# Designing a nanobody against a Bacteroidota DNA-binding protein

The target is a DNA-binding protein from Bacteroidota, or possibly one domain of it.

Target sequence: MDMQGRTLVLIPGEELAALKGTLEKVLVEIKNLQSAKQSASGKGNFITAKEFMAAVRIGRTKFDQLVAGNKIQTIKKLRKIYVPVTEVNRYFSDPNIL

Starting nanobody: QVQLVESGGGLVQAGGSLRLSCAASGFTVSDYDMRWYRQAPGKEREWVAAIFSDGGSTYYADSVKGRFTISRDNAKNTVYLQMNSLKPEDTAVYYCNVNLLDSSGRLVQYWGQGTQVTVSA

Here is the predicted structure of the unmutated complex.
């Protein structure tokens, strides 16, 4: 080790490549967990059935009909019904729902 | 792997009855909303009935209310469609459906192969 009279801490190329590989694996795992969390979350990308009904101004009977007919997507978690926030937009823009 | 297999279709005279079965594997039917659809020749697939996971609340298209009954047998992991007072207009291929989350958290629609119901005048 001779680098201009100072001790230099080097990261060998193999060790750097292994670290990069590990970081990439961790990043992929984080992205997978975030995607799963966002799809299943009641706070992030989701609203409650009640919030959806208020946002699109429909009653429970119409909401249940839309869910039963797959006109809106829902997720059931901990005995509660959640609706992806994007379904509010789709309700108004998709002619097959109205 | 998720699989849905419909059976019980056939030829029946108007006014008759049939019971369709949808045997499920790869998931527990009582945990998810289950649905029947049908598709007549030259027409779009249309929703017929649903049974919710919430203790079995049921919903029907107006064209089949009072004549069709969706049910499930959790022990057999099977969903049924009892079809009474059949009309020629009920002639279609009947499909069972479930929507599940995959490992990435996306909602994926699964369908069976369908079973043919033919109602003669």
């Amino acid at each position: 080790m001779d680098m201009q009279g100072r001790t230099l801490v080097l990261i060998p190329g193999e060790e750097l490549a292994a670290l990069k590989g590990t970081l990439e694996k961790v990043l992929v795992e984080i992205k997978n967990l975030q995607s799963a969390k966002q799809s299943a979350s009641g706070k992030g990308n989701f609203i409650t059935a009640k919030e959806f009904m208020a946002a699109v101004r429909i009653g429970r009977t119409k909401f249940d009909q839309l869910v039963a007919g797959n006109k809106i997507q829902t997720i059931k978690k901990l005995r509660k019904i959640y609706v992806p926030v994007t379904e509010v937009n789709r309700y108004f823009s998709d002619p097959n729902i109205l | 792997q998720v699989q849905l297999v419909e059976s019980g279709g056939g030829l029946v005279q108007a006014g008759g009855s049939l019971r369709l079965s949808c045997a499920a594997s790869g998931f527990t039917v009582s945990d998810y909303d289950m649905r029947w659809y049908r598709q007549a020749p030259g027409k779009e697939r249309e929703w017929v009935a649903a049974i919710f996971s919430d203790g079995g609340s049921t919903y029907y298209a107006d064209s089949v209310k009072g004549r069709f009954t969706i049910s499930r047998d959790n022990a057999k992991n099977t969903v049924y469609l009892q079809m009474n007072s059949l009309k020629p207009e009920d002639t279609a291929v009947y499909y069972c459906n479930v929507n599940l989350l995959d490992s990435s958290g996306r909602l994926v629609q699964y369908w069976g192969q369908g079973t043919q119901v033919t109602v003669s005048a």

The target site combines a helical stretch (Asp64 to Gly69), a loop (Asn70, Gln73, Thr74) and strand residues including Ile75, Lys76, Ile81 and Pro84. Every structure and outcome here is computed, and none is measured.

Mutations are always in the nanobody, which is numbered sequentially rather than by an antibody scheme. Each design is compared with the baseline, the best so far. This is initially the starting nanobody, whose placement on the target is uncertain.

## Tyrosine in place of Ala50, glutamate in place of Asn97

Neither Ala50 (CDR2) nor Asn97 (CDR3) has assignable contacts yet. The pair is predicted to be deleterious. Placement stays uncertain, so contacts offer no explanation.

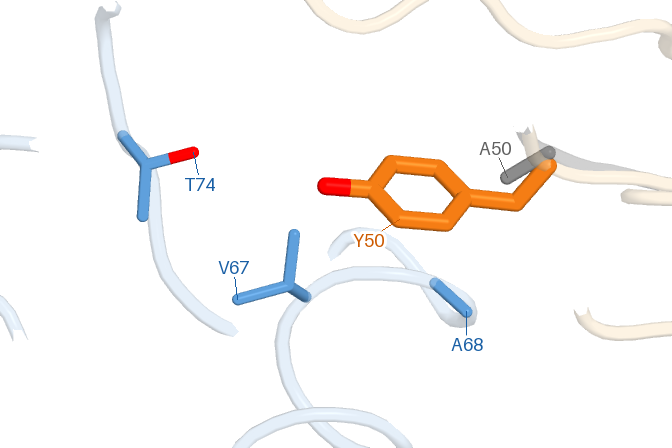
Tyrosine in place of Ala50 near target Val67, Ala68 and Thr74, with the old side chain gray, the new orange and the target blue. Here and below, any dashes link polar atoms that lie close in one sampled model; some don't hold up in repeat predictions, and the text doesn't count them.

## Arginine in place of both Phe52 and Asn99

These mutations add positive charge to CDR2 and CDR3, where the original contacts are unknown. Predicted affinity falls, and there is still no reliable pose to interpret.

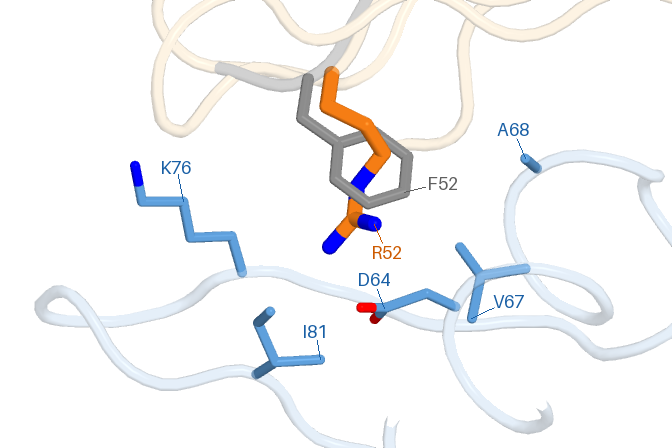
Arginine in place of Phe52 near target Asp64, Val67, Ala68, Lys76 and Ile81.

## Asparagine in place of Asp33, leucine in place of Phe52

Asp33 (CDR1) and Phe52 likewise lack defined partners. The design is expected to enhance affinity and becomes the baseline. A pose emerges: Asn33 hydrogen-bonds to target Thr74, and Leu52 rests on target Val67 and Ala68. Removing a charge or fitting a smaller hydrophobic group against the helix could each contribute.

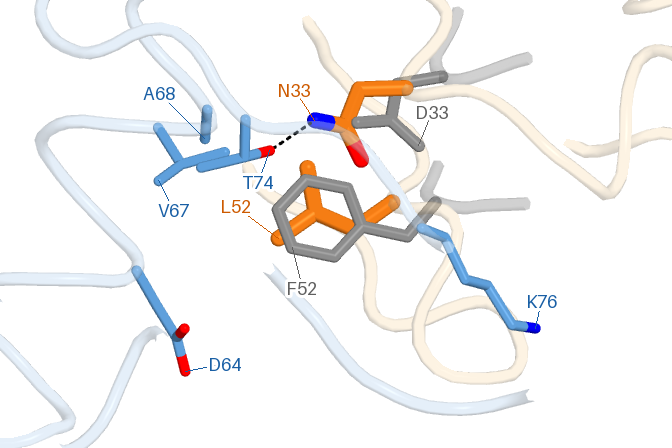
Asparagine in place of Asp33 and leucine in place of Phe52 near target Val67, Ala68 and Thr74.

## Histidine in place of Ser53, glutamate in place of Gln109

Ser53 (CDR2) lies against target Lys76 and makes a backbone hydrogen bond with it, while Gln109 (CDR3) grazes target Asn70. The result is a predicted loss. The pose becomes uncertain, and either mutation could be responsible.

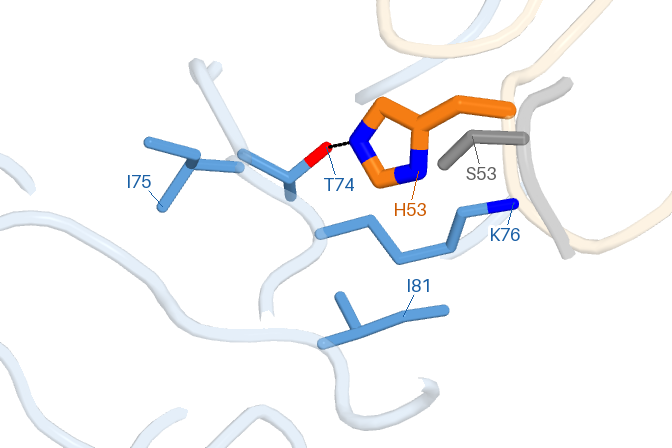
Histidine in place of Ser53 near target Thr74, Ile75, Lys76 and Ile81.

## Phenylalanine in place of Tyr59

Tyr59 (CDR2) hydrogen-bonds to target Asp64 and packs against it and Ala68. Removing the hydroxyl is predicted to strengthen binding, and Phe59 is carried forward. The ring retains its packing, suggesting that the hydrogen bond is dispensable.

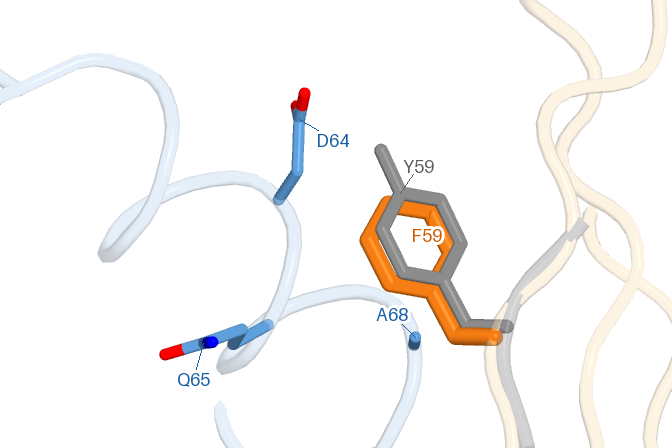
Phenylalanine in place of Tyr59 near target Asp64, Gln65 and Ala68.

## Tyrosine in place of Arg35, glycine in place of Leu52

Arg35 (CDR1) hydrogen-bonds to target Asn70 and the backbone of Val67 and Ala68, the residues Leu52 covers. Predicted affinity falls sharply, and no dependable pose remains. Losing either arginine's hydrogen bonds or leucine's packing could account for this.

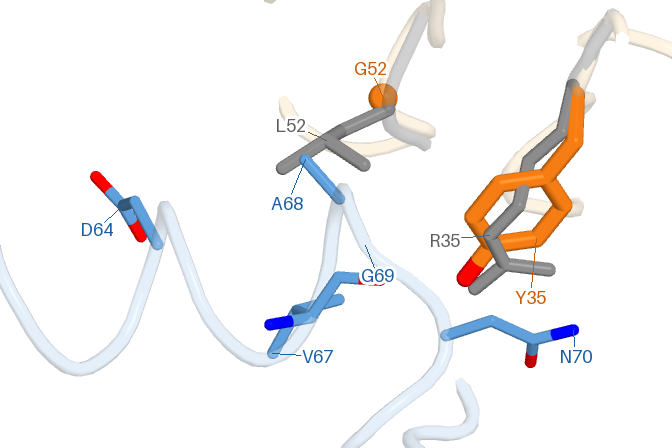
Tyrosine in place of Arg35 and glycine in place of Leu52, overlaid on the baseline pose near target Val67, Ala68 and Asn70.

## Glutamate in place of Ser53

Ser53, the neighbor of target Lys76, now changes alone. The mutation is predicted to be strongly deleterious in this baseline. Glutamate might seem a natural partner for lysine, but the pose is unresolved and the cause unclear.

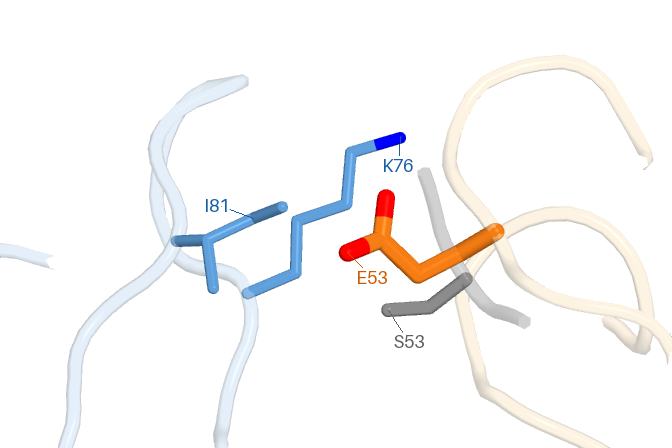
Glutamate in place of Ser53 near target Lys76 and Ile81.

## Threonine in place of Arg35

Arg35 reaches the end of the target helix and the adjoining Asn70. Threonine brings a large predicted loss and an uncertain pose. Helix ends expose backbone carbonyls that suit arginine's positively charged donor group, and threonine is probably too short to reach them.

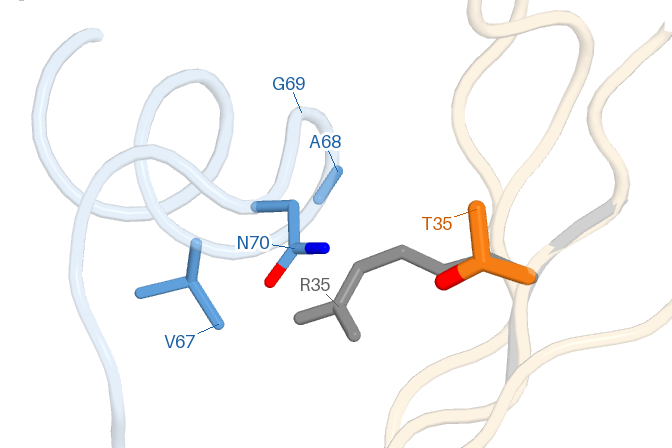
Threonine in place of Arg35, overlaid on the baseline pose near target Val67, Ala68, Gly69 and Asn70.

## Glycine in place of Ser104

Ser104 (CDR3) has no persistent target contact. The mutation is predicted to be neutral and is not kept. Glycine also stays clear of the target, which probably explains the tolerance.

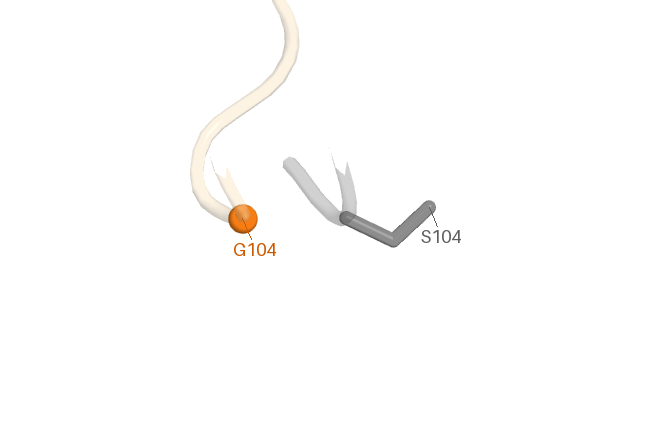
Glycine in place of Ser104, with no target residue close enough to show.

## Methionine in place of Arg35, serine in place of Asn99

Both original residues hydrogen-bond to target Asn70, and Asn99 also bonds to target Gln73. The pair is expected to reduce affinity greatly, and placement becomes unreliable. Methionine is long but lacks arginine's donors, and serine is shorter than asparagine, so either may break this network.

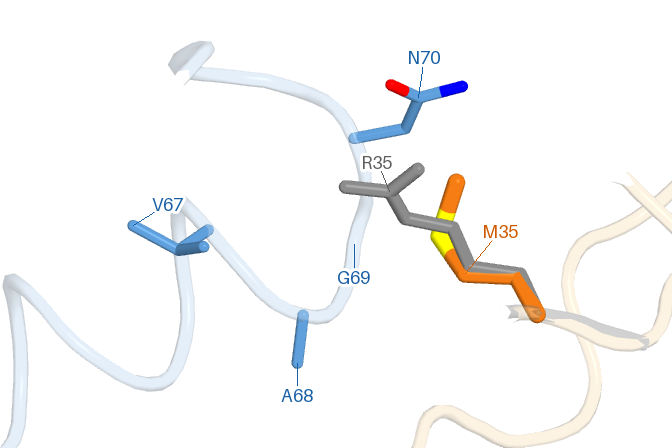
Methionine in place of Arg35, overlaid on the baseline pose near target Val67, Ala68, Gly69 and Asn70.

## Phenylalanine in place of Leu52, histidine in place of Asn99

Leu52 sits on the target helix, and Asn99 bonds to the target loop. This design is predicted to weaken binding greatly, with no settled pose. Both replacements are rings that may fit poorly, but their effects cannot be separated.

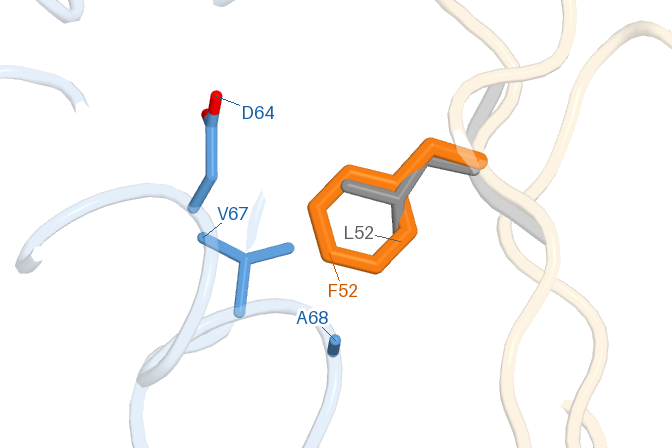
Phenylalanine in place of Leu52, overlaid on the baseline pose near target Asp64, Val67 and Ala68.

## Histidine in place of Tyr32

Tyr32 (CDR1) makes no lasting contact with the target. Predicted affinity rises markedly, and His32 joins the baseline. Histidine makes none either, so contacts do not explain the gain, though an effect on loop shape is conceivable.

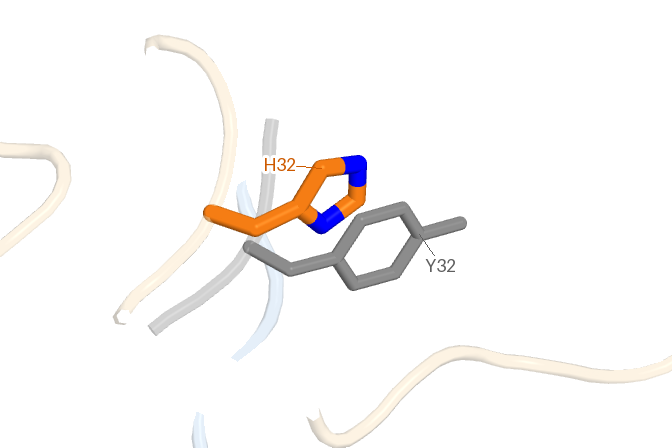
Histidine in place of Tyr32, with no target residue close enough to show.

## Glutamate in place of Ser53, threonine in place of Ser104

Ser53 has its backbone hydrogen bond with target Lys76, and Ser104 just brushes target Lys43. Together the mutations give a predicted gain, and both are kept. Glu53 retains the backbone bond, hydrogen-bonds to target Thr74 and lies along Ile75, Lys76 and Ile81, while Thr104 has no steady partner.

Glutamate's reach offers a plausible reason, yet alone it gave a large predicted loss earlier. Its effect apparently depends on context, here His32, Thr104 or both.

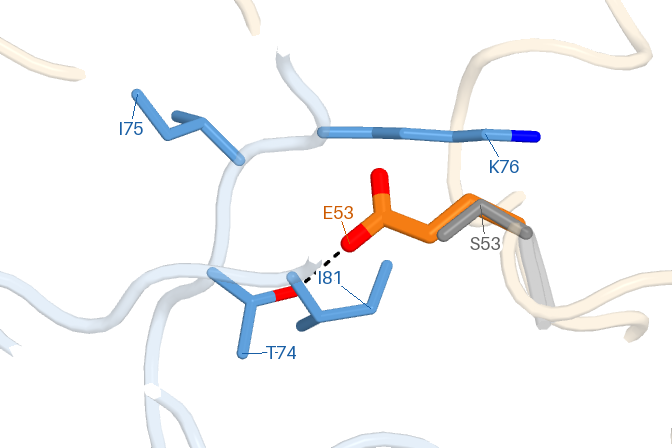
Glutamate in place of Ser53 near target Thr74, Ile75, Lys76 and Ile81.

## Proline in place of Ala50, valine in place of Asn97

Ala50 packs against target Ala68, and Asn97 lightly touches target Asn70. A large predicted loss follows, leaving the pose in doubt. Proline may distort the nanobody's backbone, although valine could also be responsible.

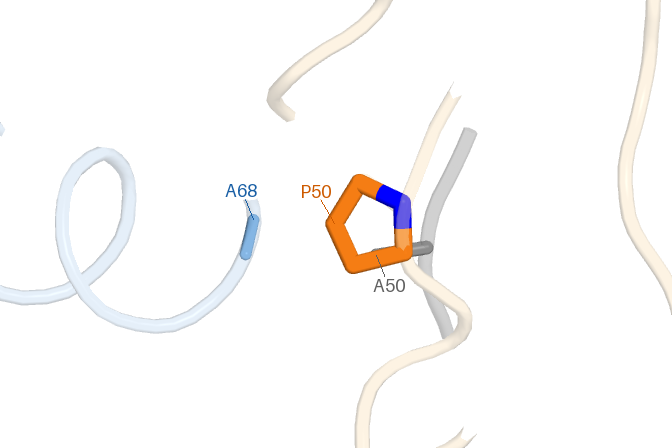
Proline in place of Ala50, overlaid on the baseline pose near target Ala68.

## Arginine in place of Asn33

Asn33 hydrogen-bonds to target Thr74. Arginine is predicted to be strongly deleterious, and no clear pose survives. Its long, charged side chain probably fits badly where a compact amide suffices.

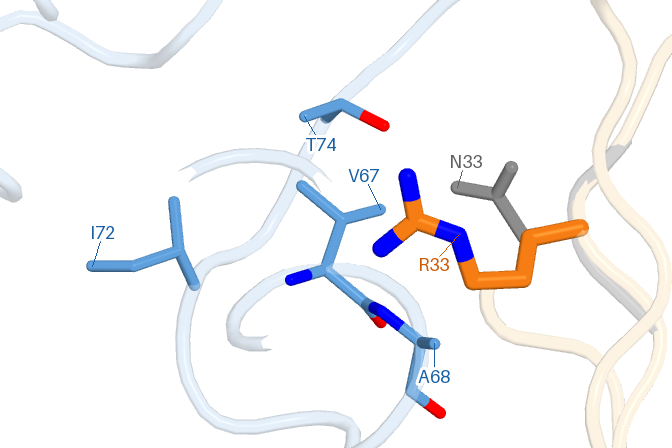
Arginine in place of Asn33, overlaid on the baseline pose near target Val67, Ala68, Ile72 and Thr74.

## Tyrosine in place of Phe59

Phe59 now packs against target Asp64, Gln65 and Ala68. Restoring tyrosine is predicted to be neutral, so Phe59 stays. Tyrosine regains the Asp64 hydrogen bond but loses the Gln65 contact, perhaps an even trade. Phenylalanine's earlier advantage thus seems to depend on context.

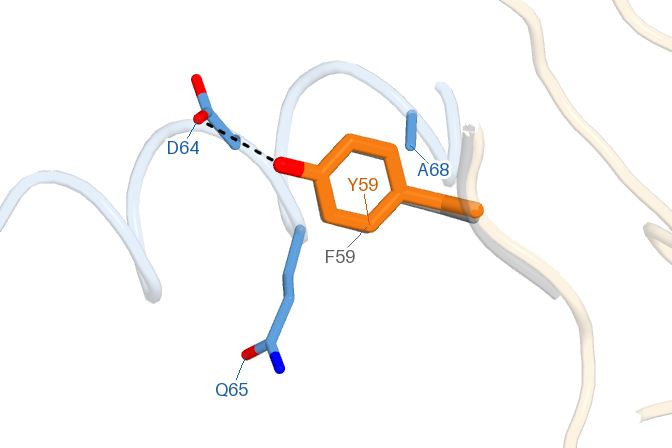
Tyrosine in place of Phe59 near target Asp64, Gln65 and Ala68.

## Asparagine in place of Glu53

Glu53 spans target Thr74, Ile75, Lys76 and Ile81. Asparagine is expected to reduce affinity. It keeps only the Lys76 contacts, and nanobody Phe59 also loses touch with target Gln65. In this baseline, the shorter, neutral side chain seems unable to cover the same surface.

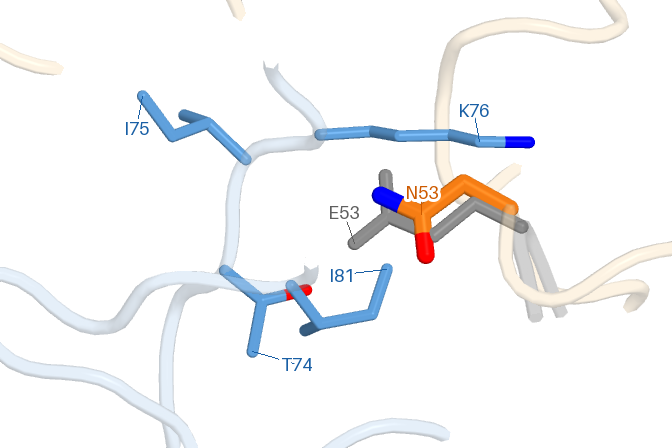
Asparagine in place of Glu53 near target Thr74, Ile75, Lys76 and Ile81.

## Tyrosine in place of Asn99

Asn99 hydrogen-bonds to target Asn70 and Gln73. With tyrosine, predicted affinity falls steeply. The nanobody adopts a different pose, with Tyr99 against target Ile47 and Val85, suggesting that the original polar site cannot accommodate the ring.

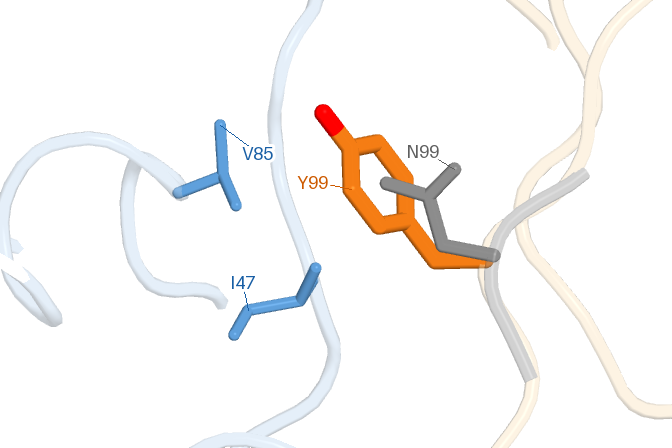
Tyrosine in place of Asn99 near target Ile47 and Val85, with the baseline overlaid on the new pose.

## What this target wants from a binder

The best design carries His32, Asn33, Leu52, Glu53, Phe59 and Thr104. It has a confidently modelled interface and a large predicted gain over the start.

Its sequence: QVQLVESGGGLVQAGGSLRLSCAASGFTVSDHNMRWYRQAPGKEREWVAAILEDGGSTFYADSVKGRFTISRDNAKNTVYLQMNSLKPEDTAVYYCNVNLLDSTGRLVQYWGQGTQVTVSA

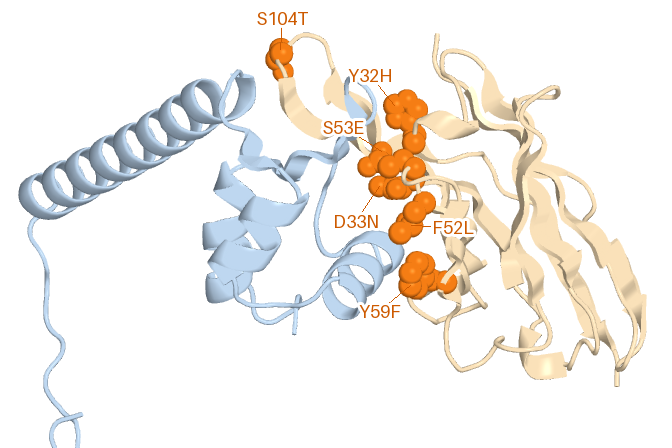
The final complex, with the target pale blue, the nanobody pale orange and side chains that differ from the start as orange spheres.

The predictions favor a polar core: nanobody Arg35 donating hydrogen bonds to the end of the target helix, and compact amides at 33 and 99 meeting the target loop. Against the helix they favor small Ala50, aliphatic Leu52 and either phenylalanine or tyrosine at 59. His32 is preferred for reasons unknown, and Glu53 suits the target strand when accompanied by His32 and Thr104.

Other nanobody contacts remain untested. Framework Tyr37 hydrogen-bonds to target Asn70, framework Trp47 covers target Ala68 and Gly69, and Leu101 and Leu107 pack against target Ile75. Nanobody Asp54 lies near target Asp64, a possible source of repulsion.

The predictions argue against replacing Arg35, putting arginine at 33 or a bulky residue at 99, and shortening Glu53 in this final setting. Changes at 50, and away from leucine at 52, also look risky, though they were only tested alongside other mutations.